A nanobody against the folate enzyme HPPK: what the binding surface asks for

The target is 2-amino-4-hydroxy-6-hydroxymethyldihydropteridine pyrophosphokinase (HPPK) from Oceanospirillaceae, an enzyme of folate biosynthesis. The binder is a nanobody. Binding here is predicted by a structure prediction model; no assay has measured any of it.

Target sequence: MMNYYLIGLGSNIQPERNITMARKEIAQHVDILNHSPVLINPPCGHTFQFTFHNQILLIHSLQTATDLKAVFEAIEVRLGREAKCPERRFKDRPIDIDILTQANTAKDALSTALKETYNQTIMQDWKIATAY

Starting nanobody: QVQLVESGGGLVQPGGSLRLSCAASGSDFIFQIMGWYRQAPGEQRESVASMSSKGRASYADSVKGRFTISRDNAKNTVALQMNSLKPEDTAVYYCHAFLLLRGGNAEYWGQGTQVTVSS

The two are predicted to dock like this:
Amino acid sequence: MMNYYLIGLGSNIQPERNITMARKEIAQHVDILNHSPVLINPPCGHTFQFTFHNQILLIHSLQTATDLKAVFEAIEVRLGREAKCPERRFKDRPIDIDILTQANTAKDALSTALKETYNQTIMQDWKIATAY
Amino acid sequence: QVQLVESGGGLVQPGGSLRLSCAASGSDFIFQIMGWYRQAPGEQRESVASMSSKGRASYADSVKGRFTISRDNAKNTVALQMNSLKPEDTAVYYCHAFLLLRGGNAEYWGQGTQVTVSS
């Protein structure tokens, strides 16, 4: 049974608020064991003036990955309705919540190679922040 | 140093019961996760049961309804009540704990206790 997950959070609409609220919502359904520092990317392009924030959570849960995905999709929908941006439609998703890995132990979850460059950067920074 | 010490293993007949206990020493912190893994000869180590500090329990399908995990956070102990034991439950059982320290994520393992269910 695989009870440990890495969960990716991403937001470029009210990102401090939405990432904080996402963690609070997620904590109602799972045990959040640790969270990474937030990676902050500068905005790009003239249409969007919003900083992108990314964070990874280490969680523990009894639920299957399928059930967790459904929980996270519901959270994305709720937070998307509350976070509005004039340059975006109201149905845009200002928070993304993704299952990045699942594993039998926390060590195995934390050791799994991640695909996205920003997640790789977070994991590297997370190691430096916790090596202390 | 954090050290996990298991007890309660042994030989039991099919249908019998055993209670495993694990005590942590060397830490004043409550572990975020404590639990049990097992490994039979030639098999991969597998999670059997785990419990968060908030009381959320998890069980492998193969033991659900027969095993009950419990914790005492004040004593930093975890126990596994194993009922209706089967020969397939024969394995070395390992205590496991997860703790977030200021210096990072830490996992700890006990040395293991043998459980043998003799047909």
């Amino acid at each position: 049974m695989m009870n440990y997950y890495l969960i990716g959070l991403g937001s470029n609409i009210q990102p401090e608020r939405n990432i904080t609220m996402a963690r609070k919502e997620i904590a109602q359904h799972v045990d959040i064991l640790n969270h990474s520092p937030v990676l902050i990317n500068p905005p790009c392009g003239h249409t969007f003036q919003f900083t992108f924030h990314n964070q990874i959570l280490l969680i523990h849960s009894l639920q299957t990955a399928t059930d967790l995905k459904a929980v996270f999709e519901a959270i994305e929908v709720r937070l998307g309705r509350e976070a509005k941006c004039p340059e975006r439609r109201f149905k845009d998703r200002p928070i993304d919540i993704d299952i990045l890995t699942q594993a039998n132990t926390a060590k195995d979850a934390l050791s799994t190679a991640l695909k996205e460059t920003y997640n790789q950067t977070i994991m590297q920074d997370w190691k430096i922040a916790t090596a202390y | 140093q954090v050290q996990l010490v298991e007890s309660g293993g042994g030989l039991v007949q099919p249908g019998g019961s055993l209670r495993l206990s694990c005590a942590a020493s060397g830490s004043d912190f409550i572990f975020q996760i404590m639990g049990w893994y097992r490994q039979a000869p030639g098999e991969q180590r597998e999670s059997v049961a785990s419990m968060s500090s908030k009381g959320r329990a998890s069980y492998a399908d193969s033991v659900k309804g027969r095993f009950t995990i419990s914790r005492d956070n004040a004593k930093n102990t975890v126990a596994l009540q194993m009922n209706s034991l089967k020969p397939e439950d024969t394995a070395v059982y390992y205590c496991h704990a997860f703790l977030l320290l200021r210096g990072g994520n830490a996992e700890y393992w006990g040395q293991g206790t043998q459980v043998t269910v003799s047909s």

The site poses a mixed chemical problem. Greasy target residues (L33, L58, A106) lie beside polar and charged ones (N3, D31, N34, H60), and a nearby loop runs from K127 to Y132. A binder must bury hydrophobic side chains while satisfying hydrogen bonds and charges around them. In the starting model, the binder's I33 and F98 cover the greasy part, R56 pairs with the target's D31, and E107 hydrogen-bonds to the backbone of the target's A106 and K107. Each mutant below is compared with the current lead, which at first is the starting design.

If S52Y were made in CDR2, predicted binding to the target would probably be badly compromised, so the start remains the current lead. S52 hydrogen-bonds to the target's D31. The model cannot settle on a placement for Y52, perhaps because a large aromatic ring does not fit where a small hydroxyl side chain did.

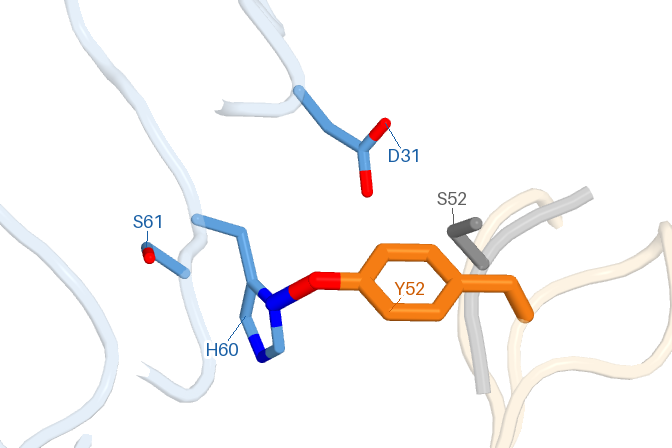
S52Y, with the old side chain gray, the new one orange, and the target's D31, H60 and S61 blue. Each close-up shows one of several predicted models, with close polar atoms joined by dashes; only those that persist from model to model count as bonds in the text.

R56K/Y59L, also in CDR2, vs. the current lead: much weaker, by prediction, and not kept. R56 forms a salt bridge with the target's D31 and hydrogen-bonds to the backbone of V30, while Y59 only grazes M1. Lysine keeps the positive charge but has fewer hydrogen-bonding groups, which may matter. The pose is too uncertain to show it, and the two substitutions are not separated.

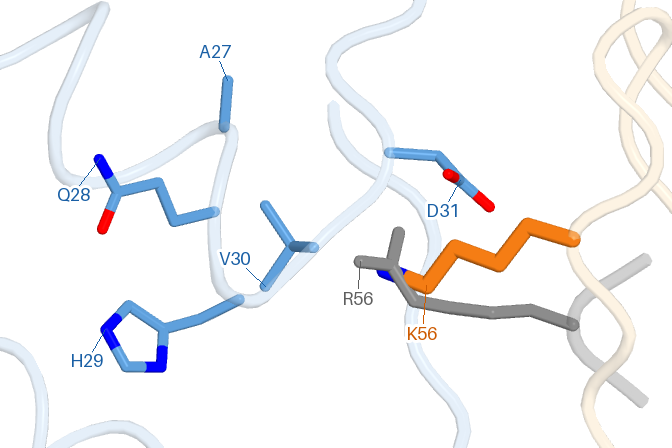
R56K, shown with the target's A27, Q28, H29, V30 and D31.

Mutant S50G, in CDR2; predicted target binding enhanced, and G50 enters the current lead. The serine's hydrogen bond to the target's H60 disappears, yet contacts shift elsewhere: the binder's Y37 now hydrogen-bonds to N3, H96 to Y4, and R56 to the backbone of A27. Q32 and Y37 lose some packing, and S58 loses its bond to N3. Perhaps the smaller residue lets its neighbors settle better.

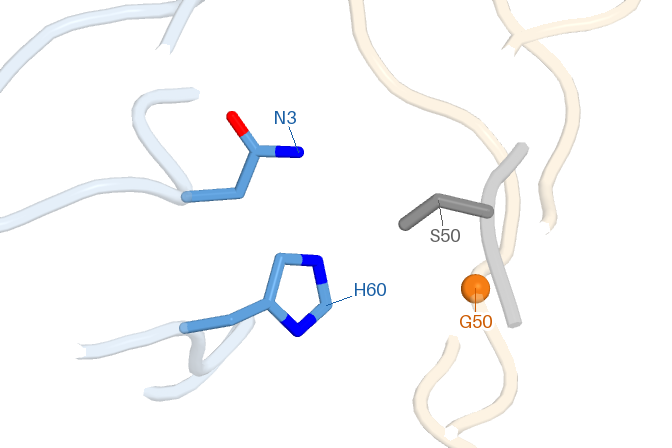
S50G, shown with the target's N3 and H60.

For the I33R variant, in CDR1, predicted binding to the target probably deteriorates sharply, and I33 stays. The isoleucine packs against the target's L33 and H60. The model finds no reliable position for the arginine, plausibly because a charged side chain is costly to bury against leucine.

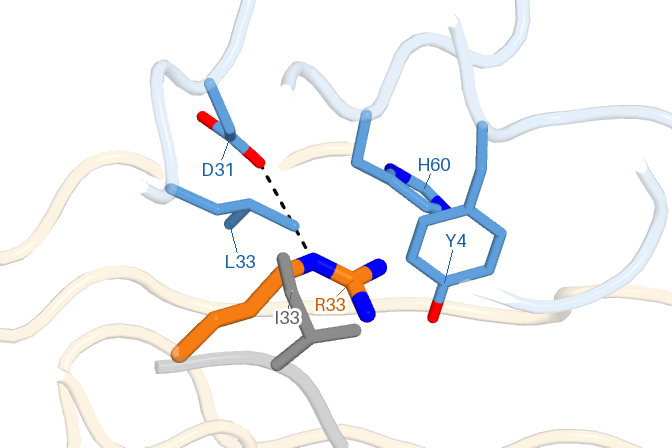
I33R, shown with the target's Y4, D31, L33 and H60.

If L100Y were made in CDR3, predicted binding would probably be compromised, plainly though not drastically, so L100 stays. Both the leucine and the tyrosine pack against the target's N34. The listed contact is the same, so it does not explain the loss.

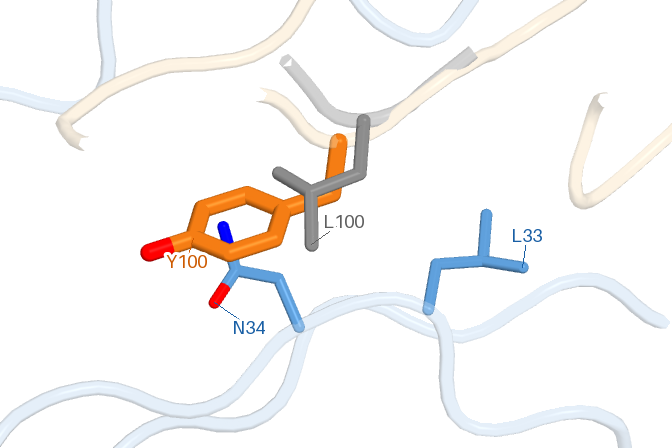
L100Y, shown with the target's L33 and N34.

E107Q, in CDR3, vs. the current lead: far weaker, by prediction, and set aside. E107 packs against the target's T105, A106 and Y132 and hydrogen-bonds to the backbone of A106 and K107. Glutamine is nearly the same size and still polar, but the model loses its confident placement. The missing negative charge is the likeliest culprit.

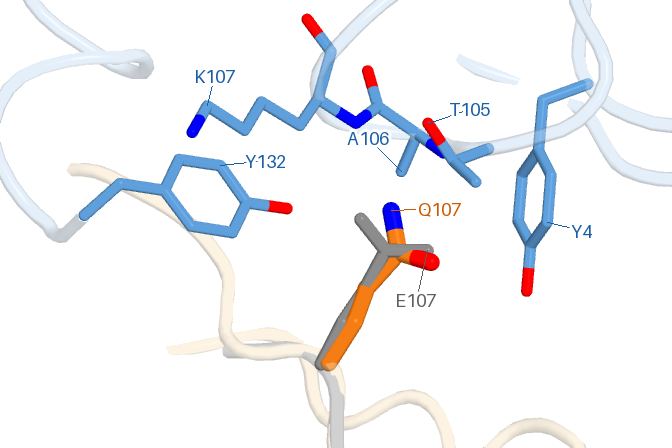
E107Q, laid onto the earlier design's pose, with the target's Y4, T105, A106, K107 and Y132.

Mutant G50S/S58Q, both in CDR2; predicted target binding diminished, and the current lead is unchanged. Q58 adds packing on the target's S61 and a hydrogen bond to the backbone of L62, while S50 only brushes H60 and L62. The new contacts evidently do not make up for a cost elsewhere. Returning serine to position 50 may be part of that cost, but the pair cannot be divided.

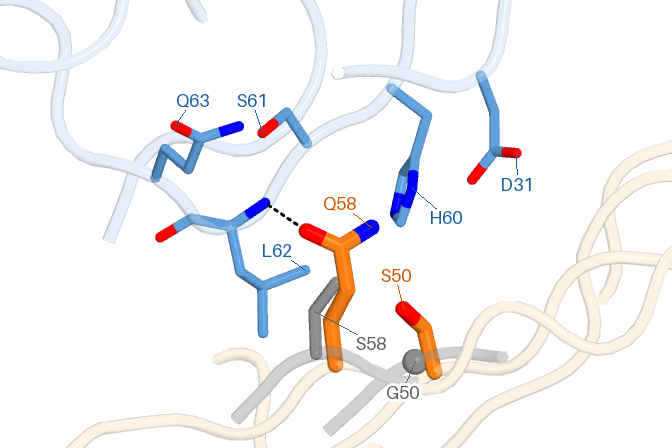
G50S and S58Q, shown with the target's D31, H60, S61, L62 and Q63.

For the I33V variant, predicted binding to the target probably deteriorates, by a plain margin, and I33 stays again. Valine still packs on the target's L33 and H60, so the contact list shows no difference. Valine is slightly smaller, and may simply fill the space less well.

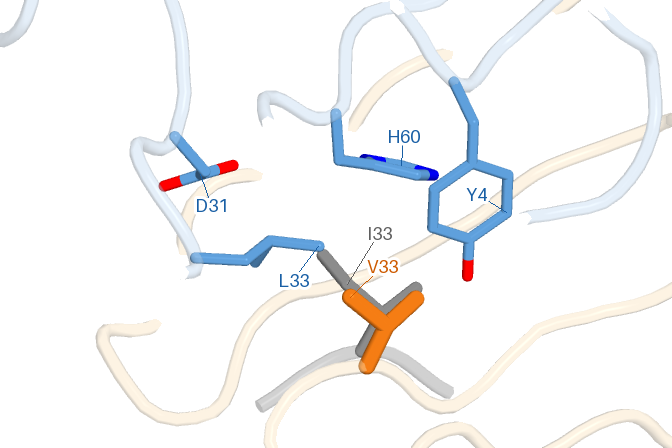
I33V, shown with the target's Y4, D31, L33 and H60.

If Q32V were made in CDR1, predicted binding would probably be severely compromised, and Q32 is retained. Its side chain hydrogen-bonds to the backbone of the target's L33. Valine cannot make that bond, which may be why the model no longer gives a dependable pose.

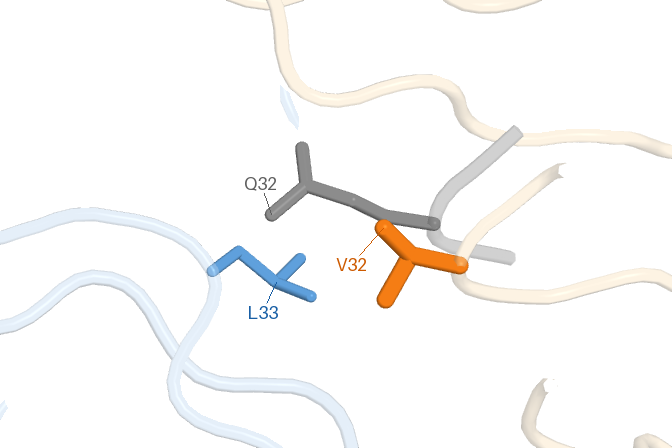
Q32V, shown with the target's L33.

S58E/L100R, in CDR2 and CDR3, vs. the current lead: stronger, by prediction, and both substitutions are carried forward. S58 only packs on the target's L62; E58 also packs on S61 and hydrogen-bonds to S61 and to the backbone of L62, although it sits close to the like-charged D31. R100 keeps the packing on N34 and adds a hydrogen bond to it. The added polar contacts may account for the gain, but its division between the two is unknown.

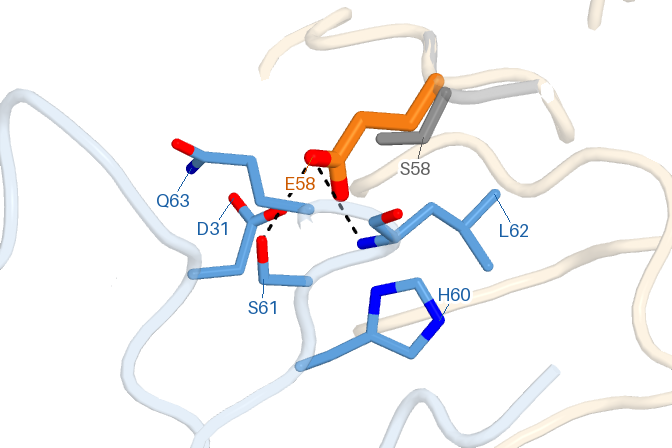
S58E, shown with the target's D31, H60, S61, L62 and Q63.

Mutant F98Y, in CDR3; predicted target binding preserved, about level with the current lead, which keeps F98. Either ring packs on the target's Y4, L33, L58 and A106. A few contacts elsewhere drop out, including the hydrogen bond from the binder's N105 to N34, without a visible penalty. The extra hydroxyl seems tolerated rather than useful.

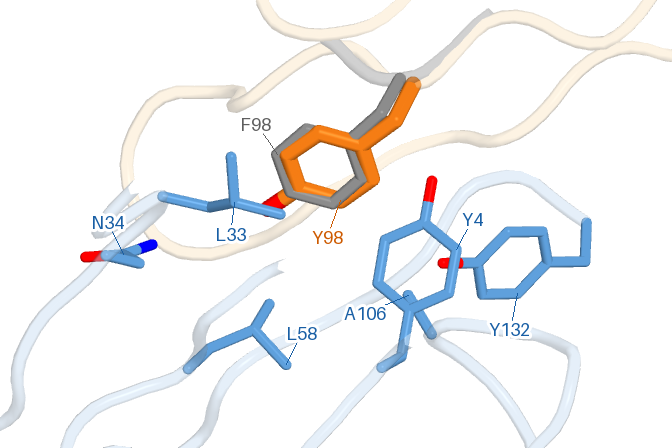
F98Y, shown with the target's Y4, L33, N34, L58, A106 and Y132.

For the E107R variant, predicted binding to the target probably deteriorates greatly, and E107 remains. The glutamate still hydrogen-bonds to the backbone of the target's A106 and K107. Arginine reverses the charge beside a lysine, a plausible reason for the model's failure to place it with confidence.

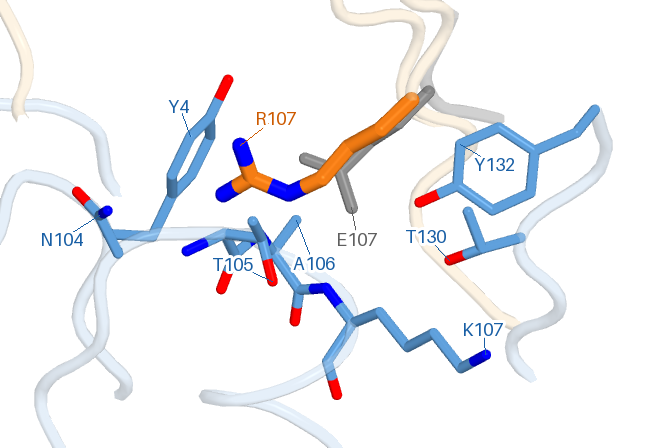
E107R, laid onto the earlier design's pose, with the target's Y4, N104, T105, A106, K107, T130 and Y132.

If R100E were made, predicted binding would probably be compromised, plainly, so R100 is kept. E100 still packs on the target's N34 but loses the hydrogen bond to it. The binder's Q32 regains its bond to the backbone of L33, which is evidently not enough. The lost bond at N34 may explain the difference.

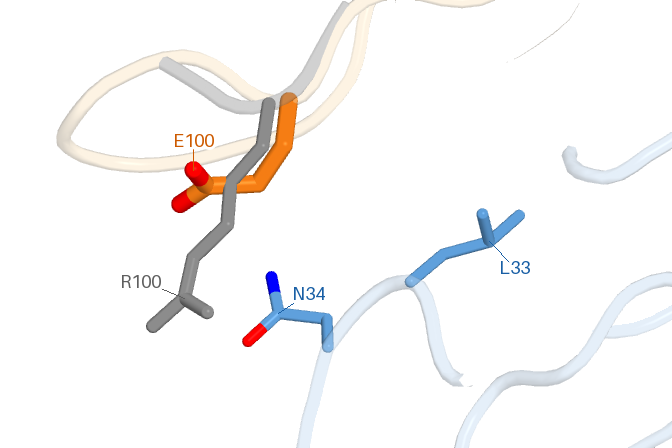
R100E, shown with the target's L33 and N34.

Q32M/G103L, in CDR1 and CDR3, vs. the current lead: far weaker, by prediction, and neither is adopted. In this lead Q32 lies only at the edge of contact with the target's L33, and G103 is similarly marginal to K127 and I128. Those contacts do not explain so large a loss, and no trustworthy pose shows which substitution is responsible.

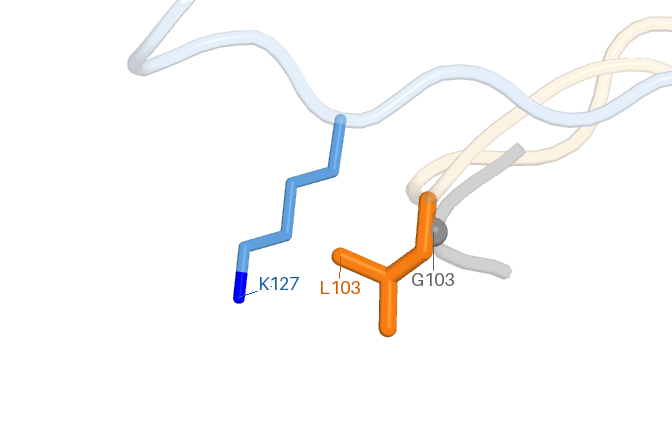
G103L, laid onto the earlier design's pose, with the target's K127.

Mutant N105Y, in CDR3; predicted target binding enhanced, and Y105 joins the current lead. N105 hydrogen-bonds to the target's N34 and packs on I128. Y105 gives up that hydrogen bond but packs across A106, K107, L110, I128, A129 and T130, while backbone hydrogen bonds to the loop persist. The broad aromatic surface probably outweighs the lost polar contact.

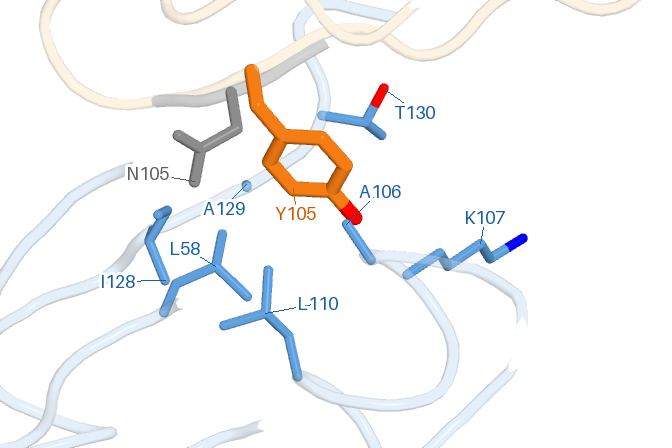
N105Y, shown with the target's L58, A106, K107, L110, I128, A129 and T130.

The overall best design is therefore the start with S50G/S58E/L100R/N105Y, predicted to bind far better than the start, with a confidently modelled interface.

Final nanobody: QVQLVESGGGLVQPGGSLRLSCAASGSDFIFQIMGWYRQAPGEQRESVAGMSSKGRAEYADSVKGRFTISRDNAKNTVALQMNSLKPEDTAVYYCHAFLRLRGGYAEYWGQGTQVTVSS

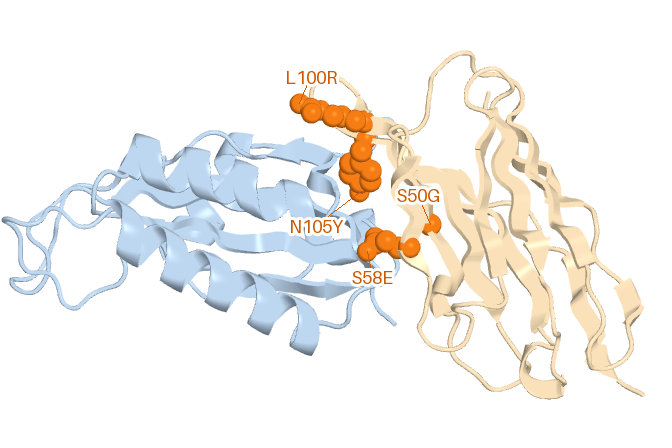
The whole final complex, target pale blue and binder pale orange, with the side chains that differ from the start as orange spheres.

What does this target want from a binder? At its greasy center, the predictions favor isoleucine at position 33, over both the smaller valine and the charged arginine, and an aromatic ring at 98, where phenylalanine and tyrosine do equally well. Position 105 favors a broad aromatic that can cover the target's A106, L110 and I128. Position 107 needs a glutamate: neither neutral glutamine nor positive arginine substitutes for it.

Around that center, polar detail matters. Position 100 favors arginine over glutamate beside the target's N34; arginine's advantage over leucine is less certain, because it arrived together with E58. E58 itself looks useful for its bonds to S61 and L62, with the same doubt. Glycine suits position 50, even at the cost of a hydrogen bond. Keeping R56 opposite the target's D31 and glutamine at 32 is prudent, though R56 was never tested alone. The predictions advise against a bulky aromatic at 52, a charge buried at 33, and any change that removes the negative charge at 107.